Nanobody replacements against an EthD family reductase

The target is an EthD family reductase from Pseudonocardia: MYLLTATYAHPDDPERFLAHFRDVHSPIVRRFPGLRHLSWSRCETADGTPPPDHLIARVGFADRESALAALASPAGKEAVDDLALFAGAGVRIDLGEEVVEL

The starting nanobody, numbered sequentially rather than by an antibody scheme: QVQLQESGGGLVQAGGSLRLSCAASGRTFLLPVMGWFRQAPGKEREFVAAVNLRGPSTYYADSVKGRFTISRDNAKNTVFLQMNSLKPEDTAVYYCAGGPLVTAVDDEELYNYWGKGTQVTVSS

Backbone model:
Amino acid sequence: MYLLTATYAHPDDPERFLAHFRDVHSPIVRRFPGLRHLSWSRCETADGTPPPDHLIARVGFADRESALAALASPAGKEAVDDLALFAGAGVRIDLGEEVVEL
Amino acid sequence: QVQLQESGGGLVQAGGSLRLSCAASGRTFLLPVMGWFRQAPGKEREFVAAVNLRGPSTYYADSVKGRFTISRDNAKNTVFLQMNSLKPEDTAVYYCAGGPLVTAVDDEELYNYWGKGTQVTVSS
Repeated sequence: MYLLTATYAHPDDPERFLAHFRDVHSPIVRRFPGLRHLSWSRCETADGTPPPDHLIARVGFADRESALAALASPAGKEAVDDLALFAGAGVRIDLGEEVVEL
Repeated sequence: QVQLQESGGGLVQAGGSLRLSCAASGRTFLLPVMGWFRQAPGKEREFVAAVNLRGPSTYYADSVKGRFTISRDNAKNTVFLQMNSLKPEDTAVYYCAGGPLVTAVDDEELYNYWGKGTQVTVSS
């Protein structure tokens, strides 16, 4: 798969962040054309201290062209606009091919 | 919301120089890339230049390399386009644009926020 990975910095209000991400942002992403995979995880540290990043989301497509087309789509533009409402601490978006080893 | 405002357009003689500015306001954390596009009458909008606001990388269309320089002032959320050795072919409306990805920077469809444009006219 080809992954769009979004890494979110630690927000001032983690509960409000998660509620918006789950109830508003994720539904927008589910409308991406060509979407094959959507998952996310809340970050932890091995010793239980607060992690530097809060949440990592993975959005999967068939290839690079499909990922870029999804971002250019109406749903993709809506998702970027929605980041302004909950991701104010920061977000980094990276693209790359997933190499599956198992 | 993000708002982008261009300034610095105008009329200039061939061989002259202009400096365009683009001020960003609102939720500018959404703009790891900012760039310039231009549209001449009767032509499609084309890429001019872009800068990675989170690193040192700059990008230029072949037609402007060596003549145009993109730069930024992060403290003012402002990007500049210094245009030297201007030609009549550079005559266009210049648009500032911003987006969330530093990849395929010449693809206007990946930019989410656009200014209203500023006219640049280069006379012979």

All structures and binding outcomes here are computational predictions, and none was measured.

1. R54→H, in CDR2, was predicted to bind much worse than the starting design. The arginine had hydrogen-bonded to the backbone of V91 on a target strand, and with histidine the nanobody could no longer be placed reliably. The shorter side chain probably could not reach that backbone. The starting design remained the current lead.

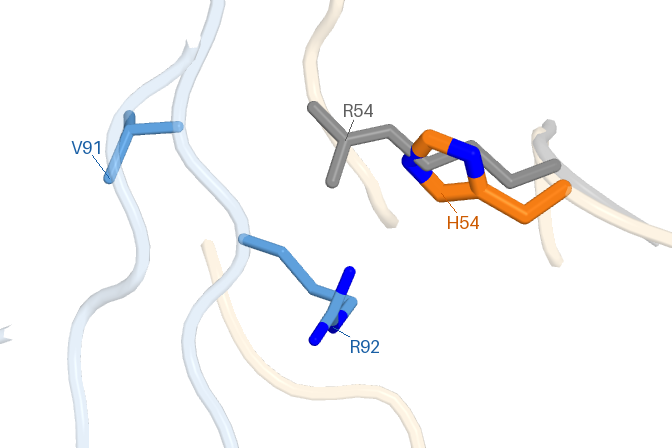
R54→H near target V91 and R92, with the variant laid onto the earlier design's pose, the old side chain gray, the new one orange and target residues blue. Here and below, any dashes link polar atoms that lie close in one sampled model; some don't hold up in repeat predictions, and the text doesn't count them.

2. With N112→D in CDR3, predicted affinity decreased sharply. The asparagine had rested against V80 on a target helix, and the variant gave no trustworthy complex. Aspartate is nearly the same shape, so the likely problem was putting a negative charge against a hydrophobic side chain.

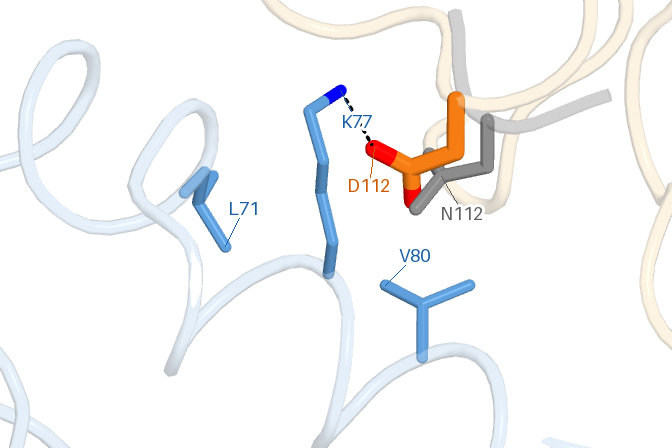
N112→D with target L71, K77 and V80.

3. Y113→F, also in CDR3, was predicted to weaken binding. Removing the hydroxyl ended the hydrogen bond to target D81, leaving a ring that only grazed it. Binder E109 gained a salt bridge to target K77, but the backbone bonds from E109 and Y111 to that lysine were lost, as was the bond from R54 to target V91. The hydroxyl may have helped seat the wider interface.

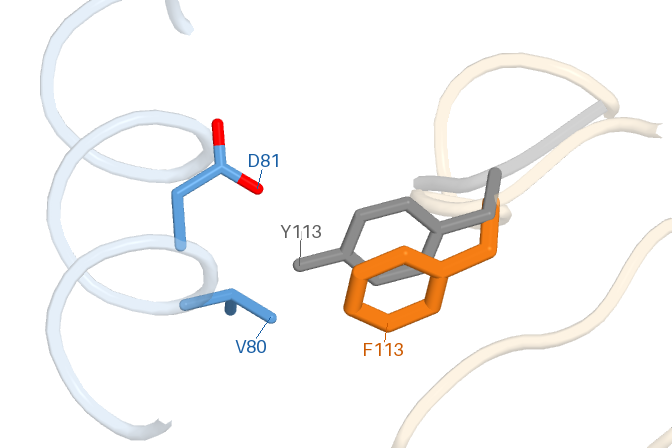
Y113→F with target V80 and D81.

4. The candidate F29→S/P100→V was predicted to bind worse. In CDR1, phenylalanine had covered target L83, A84, A87 and G88, where a helix gives way to a loop, whereas serine offered a hydrogen bond to the G88 backbone. In CDR3, valine kept proline's contact with target V80 and added I93, but binder E109, Y111 and Y113 lost their hydrogen bonds to the target. Less aromatic coverage or a looser CDR3 could each have been responsible.

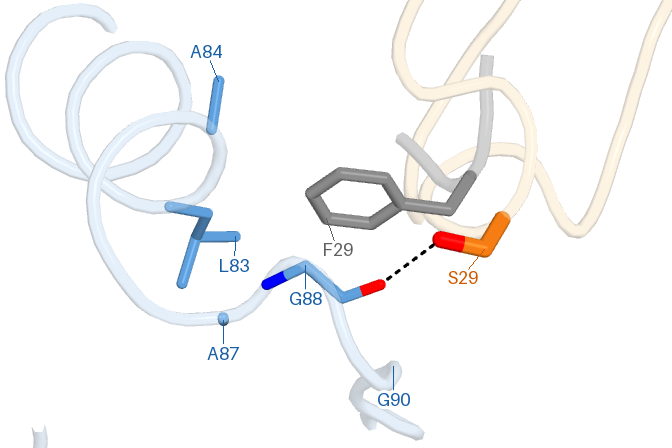
F29→S with target L83, A84, A87, G88 and G90.

5. E109→S, in CDR3, was predicted to improve binding. Both residues bonded to target K77 through their own backbone, so the glutamate side chain was not needed for that link. Elsewhere, binder F29 gained contact with target V91, and L101 with target L95. A smaller residue may have let the nanobody settle closer to these strand positions. This became the current lead.

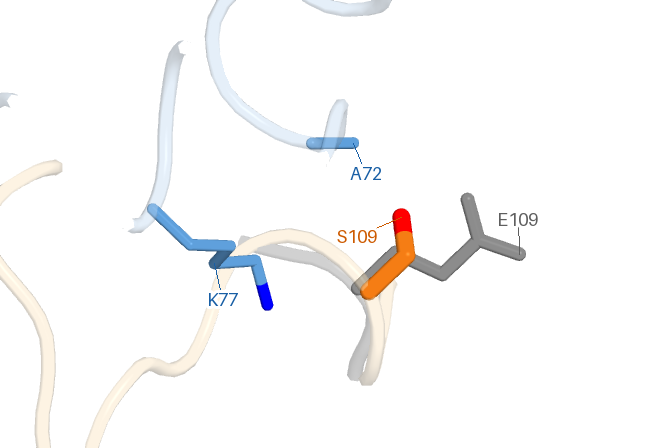
E109→S with target A72 and K77.

6. Predicted affinity increased with R27→H/T103→E. In CDR1, histidine stayed against target A84 but gave up arginine's hydrogen bond to its backbone. In CDR3, threonine's hydrogen bond to target R64 became a salt bridge, and the glutamate also lay against R64 and target L95. Binder Q1 picked up contact with target D81, while L101 left target L71. The charge pairing was an appealing explanation, but neither replacement was tested alone against this lead. Both were carried forward.

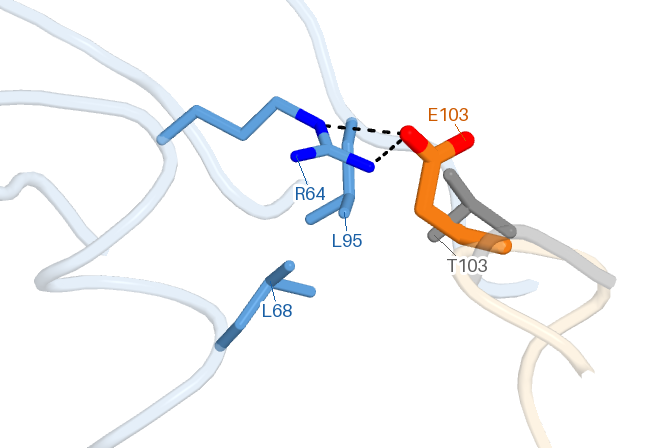
T103→E with target R64, L68 and L95.

7. L110→V/N112→Y was predicted to impair binding severely. In CDR3, the leucine had sat against the helical target residues L68, L71 and A72, and the asparagine against target V80. No dependable pose emerged for the variant. Valine may have been too short or tyrosine too bulky, and the two effects could not be separated.

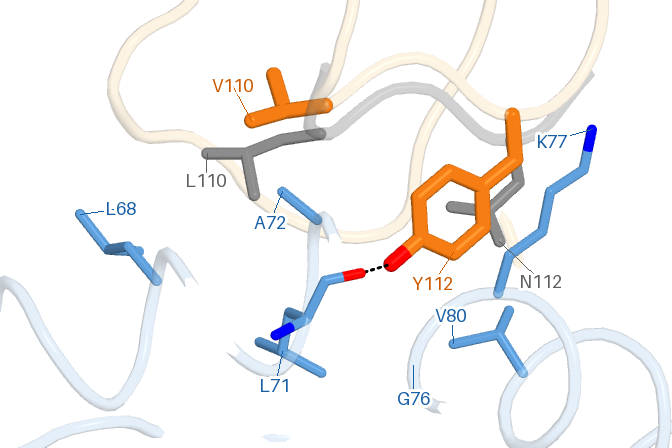
L110→V/N112→Y with target L68, L71, A72, G76, K77 and V80.

8. H27→R/S109→E, which restored two starting residues, was predicted to bind worse than the current lead. Arginine recovered its hydrogen bond to the target A84 backbone, and position 109 kept its backbone link to target K77. However, binder Q1 lost contact with target D81, and E103 fitted less closely against target R64. The result agreed with candidate 5's preference for serine, though it left the role of position 27 unsettled.

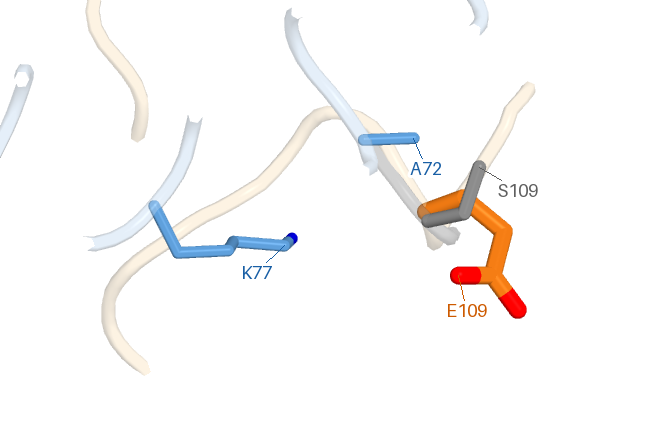
S109→E with target A72 and K77.

9. L31→I, in CDR1, was predicted to strengthen binding. Neither residue touched the target consistently, and the only contact change was that binder E103 no longer nestled against target R64, though their salt bridge survived. The contacts did not explain the gain, which may have come indirectly through loop shape. This candidate took over as the current lead.

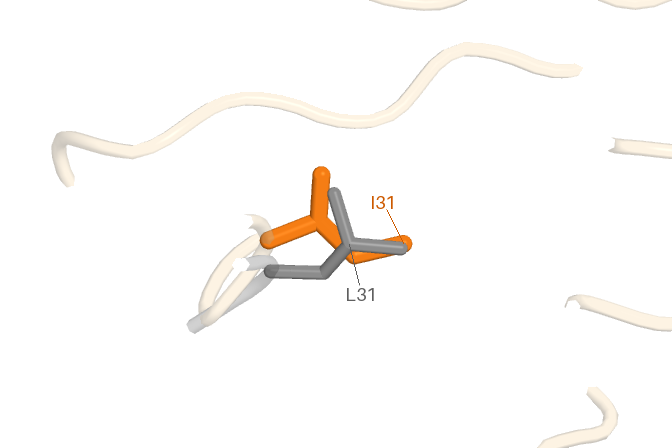
L31→I, with no target residue close enough to be drawn.

10. Predicted affinity decreased greatly with S109→D/Y113→E. Aspartate preserved the backbone bond to target K77, but glutamate put a negative charge beside target D81, where tyrosine had made a hydrogen bond. New contacts from binder L30 to target A84 and from N112 to the target K77 backbone did not compensate. Repulsion from D81 was a plausible cause, although the aspartate may also have contributed.

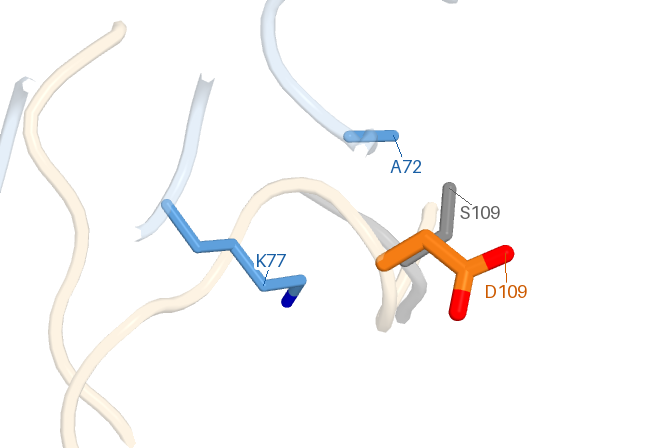
S109→D with target A72 and K77.

11. The CDR3 pair P100→L/Y111→N was predicted to bind far worse. Leucine kept the contact with target V80 and reached target I93, as did binder L101. Asparagine, however, drifted off the target, losing the backbone bond that Y111 had made to target K77, and the salt bridge from binder E103 to target R64 disappeared. Either replacement could have distorted the loop enough to outweigh the added hydrophobic contact.

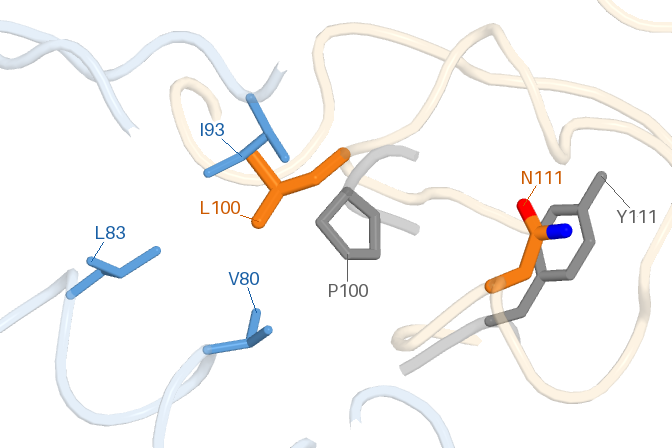
P100→L/Y111→N with target V80, L83 and I93.

12. Y113→T was predicted to weaken binding greatly. Threonine lost the bond to target D81 and found no lasting partner, and binder Y111 lost its backbone bond to target K77. Binder F29, L30 and R54 gained contacts with target G90, A84 and R92, respectively, but these were not enough. Taken with candidate 3, this suggested that the position needed both a hydroxyl and the reach of tyrosine's ring.

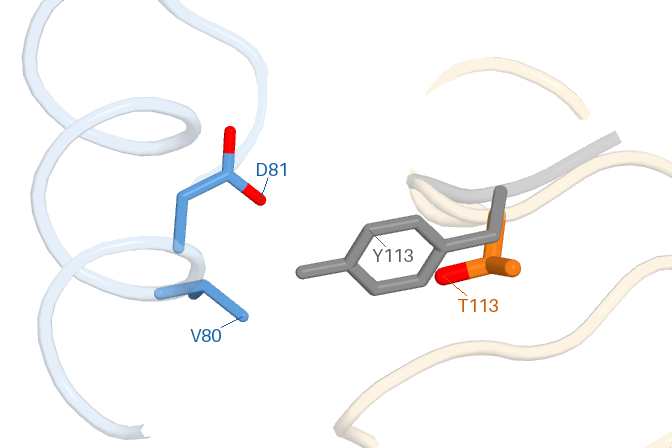
Y113→T with target V80 and D81.

13. L101→E, in CDR3, was predicted to bind much worse. Leucine had made a hydrophobic contact with L95 on a target strand. The variant adopted a different pose, with E101 bonding through its backbone to target D81 while the two negative charges sat close together. The nonpolar surface at L95 probably could not accommodate a carboxylate.

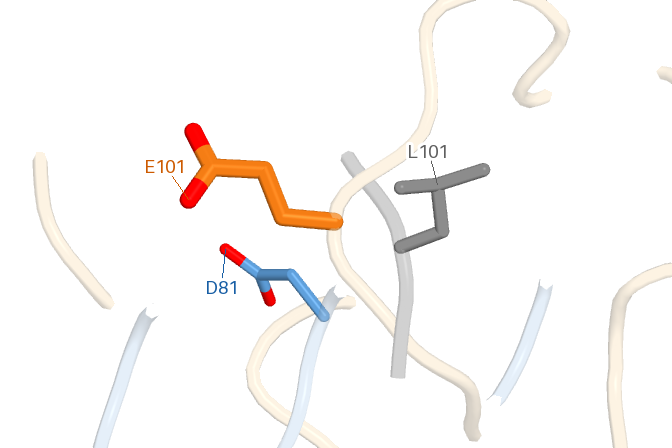
L101→E near target D81, with the old binder laid onto the new pose.

14. With R54→I, predicted affinity again decreased steeply. Isoleucine's side chain could not supply arginine's hydrogen bond to the target V91 backbone, and the modelled docking became unreliable. Since histidine had the same effect, the site appeared to need a long hydrogen-bond donor, possibly with a positive charge as well.

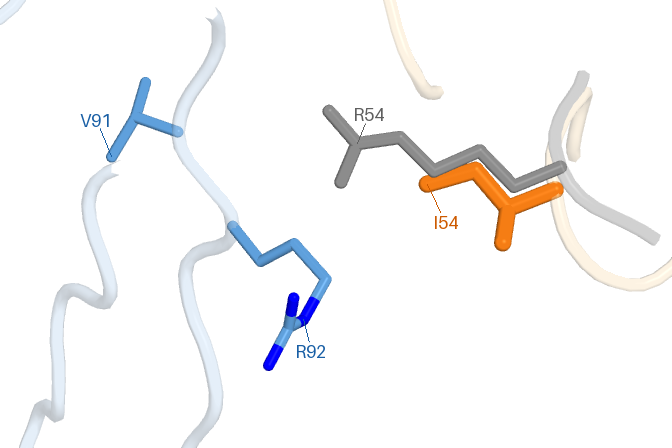
R54→I near target V91 and R92, with the variant laid onto the earlier design's pose.

15. S109→A left predicted affinity essentially unchanged. Alanine made the same backbone bond to target K77, which suggested that serine's hydroxyl contributed little and that being small and uncharged mattered more. The current lead kept its serine.

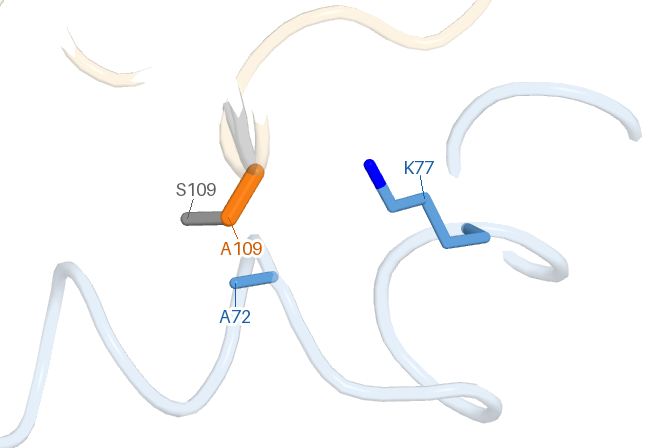
S109→A with target A72 and K77.

16. Y113→D was predicted to impair binding heavily. The tyrosine's bond to target D81 vanished, and aspartate made no persistent contact of its own. Binder N112 gained a hydrogen bond to target K77, while Q1 lost contact with target A84. Like threonine, aspartate was probably too short, and its charge was a poor match for D81.

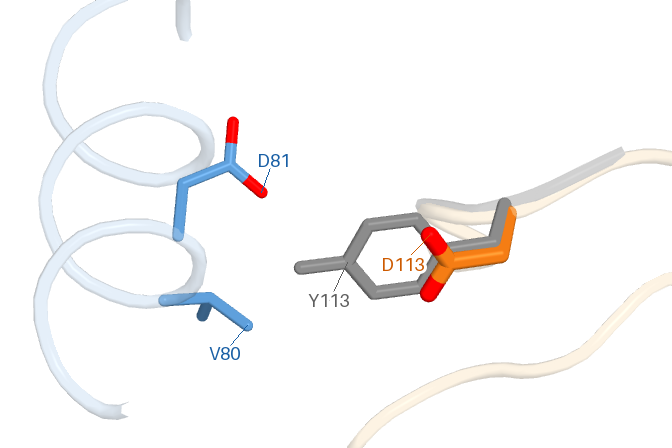
Y113→D with target V80 and D81.

17. P100→T was predicted to bind worse. Threonine still touched target V80, but binder F29 lost its contact with target V91. The local contacts explained little. Since the candidates with valine or leucine here had also fared worse, albeit with second replacements, proline's rigidity may have helped shape CDR3.

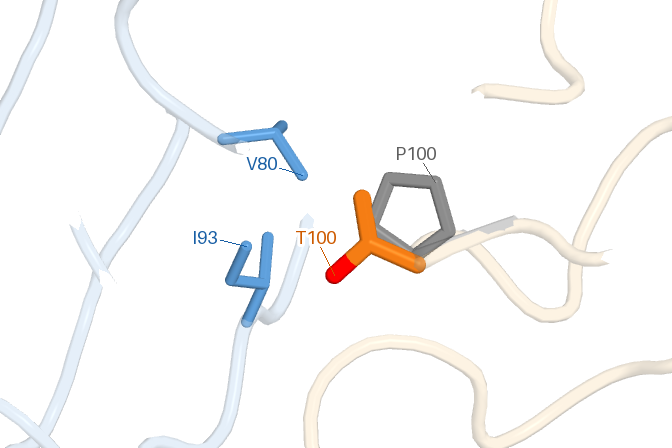
P100→T with target V80 and I93.

The best design overall was candidate 9, carrying R27→H/L31→I/T103→E/E109→S. It had a confidently modelled interface and was predicted to bind far better than the starting nanobody.

Its sequence: QVQLQESGGGLVQAGGSLRLSCAASGHTFLIPVMGWFRQAPGKEREFVAAVNLRGPSTYYADSVKGRFTISRDNAKNTVFLQMNSLKPEDTAVYYCAGGPLVEAVDDESLYNYWGKGTQVTVSS

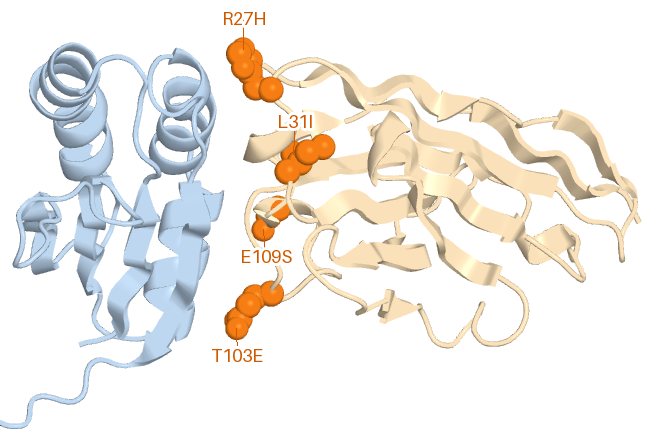
The whole final complex, with the target pale blue, the binder pale orange and side chains that differ from the start as orange spheres.

For this target, the predictions favored a binder that combined hydrophobic coverage with well-placed polar anchors. The clearest preferences were for arginine at binder position 54, reaching the target V91 backbone, and tyrosine at 113, reaching target D81. Binder L101 suited the nonpolar target L95, while rigid P100 and neutral N112 suited target V80. Position 109 did best with a small, uncharged residue, its backbone joining that of Y111 in holding target K77.

Other features were tested only in pairs and were less certain: binder F29 over target A87, G88 and V91, L110 against target L68 and A72, H27 against target A84, and E103 opposite target R64. Isoleucine was favored at binder position 31 without any steady contact of its own.

The predictions argued against shortening R54 or Y113, removing the Y113 hydroxyl, replacing P100, or putting acidic side chains at binder positions 101, 109, 112 or 113. Negative charge looked at home opposite target R64, but was best kept away from D81 and the target's hydrophobic patches.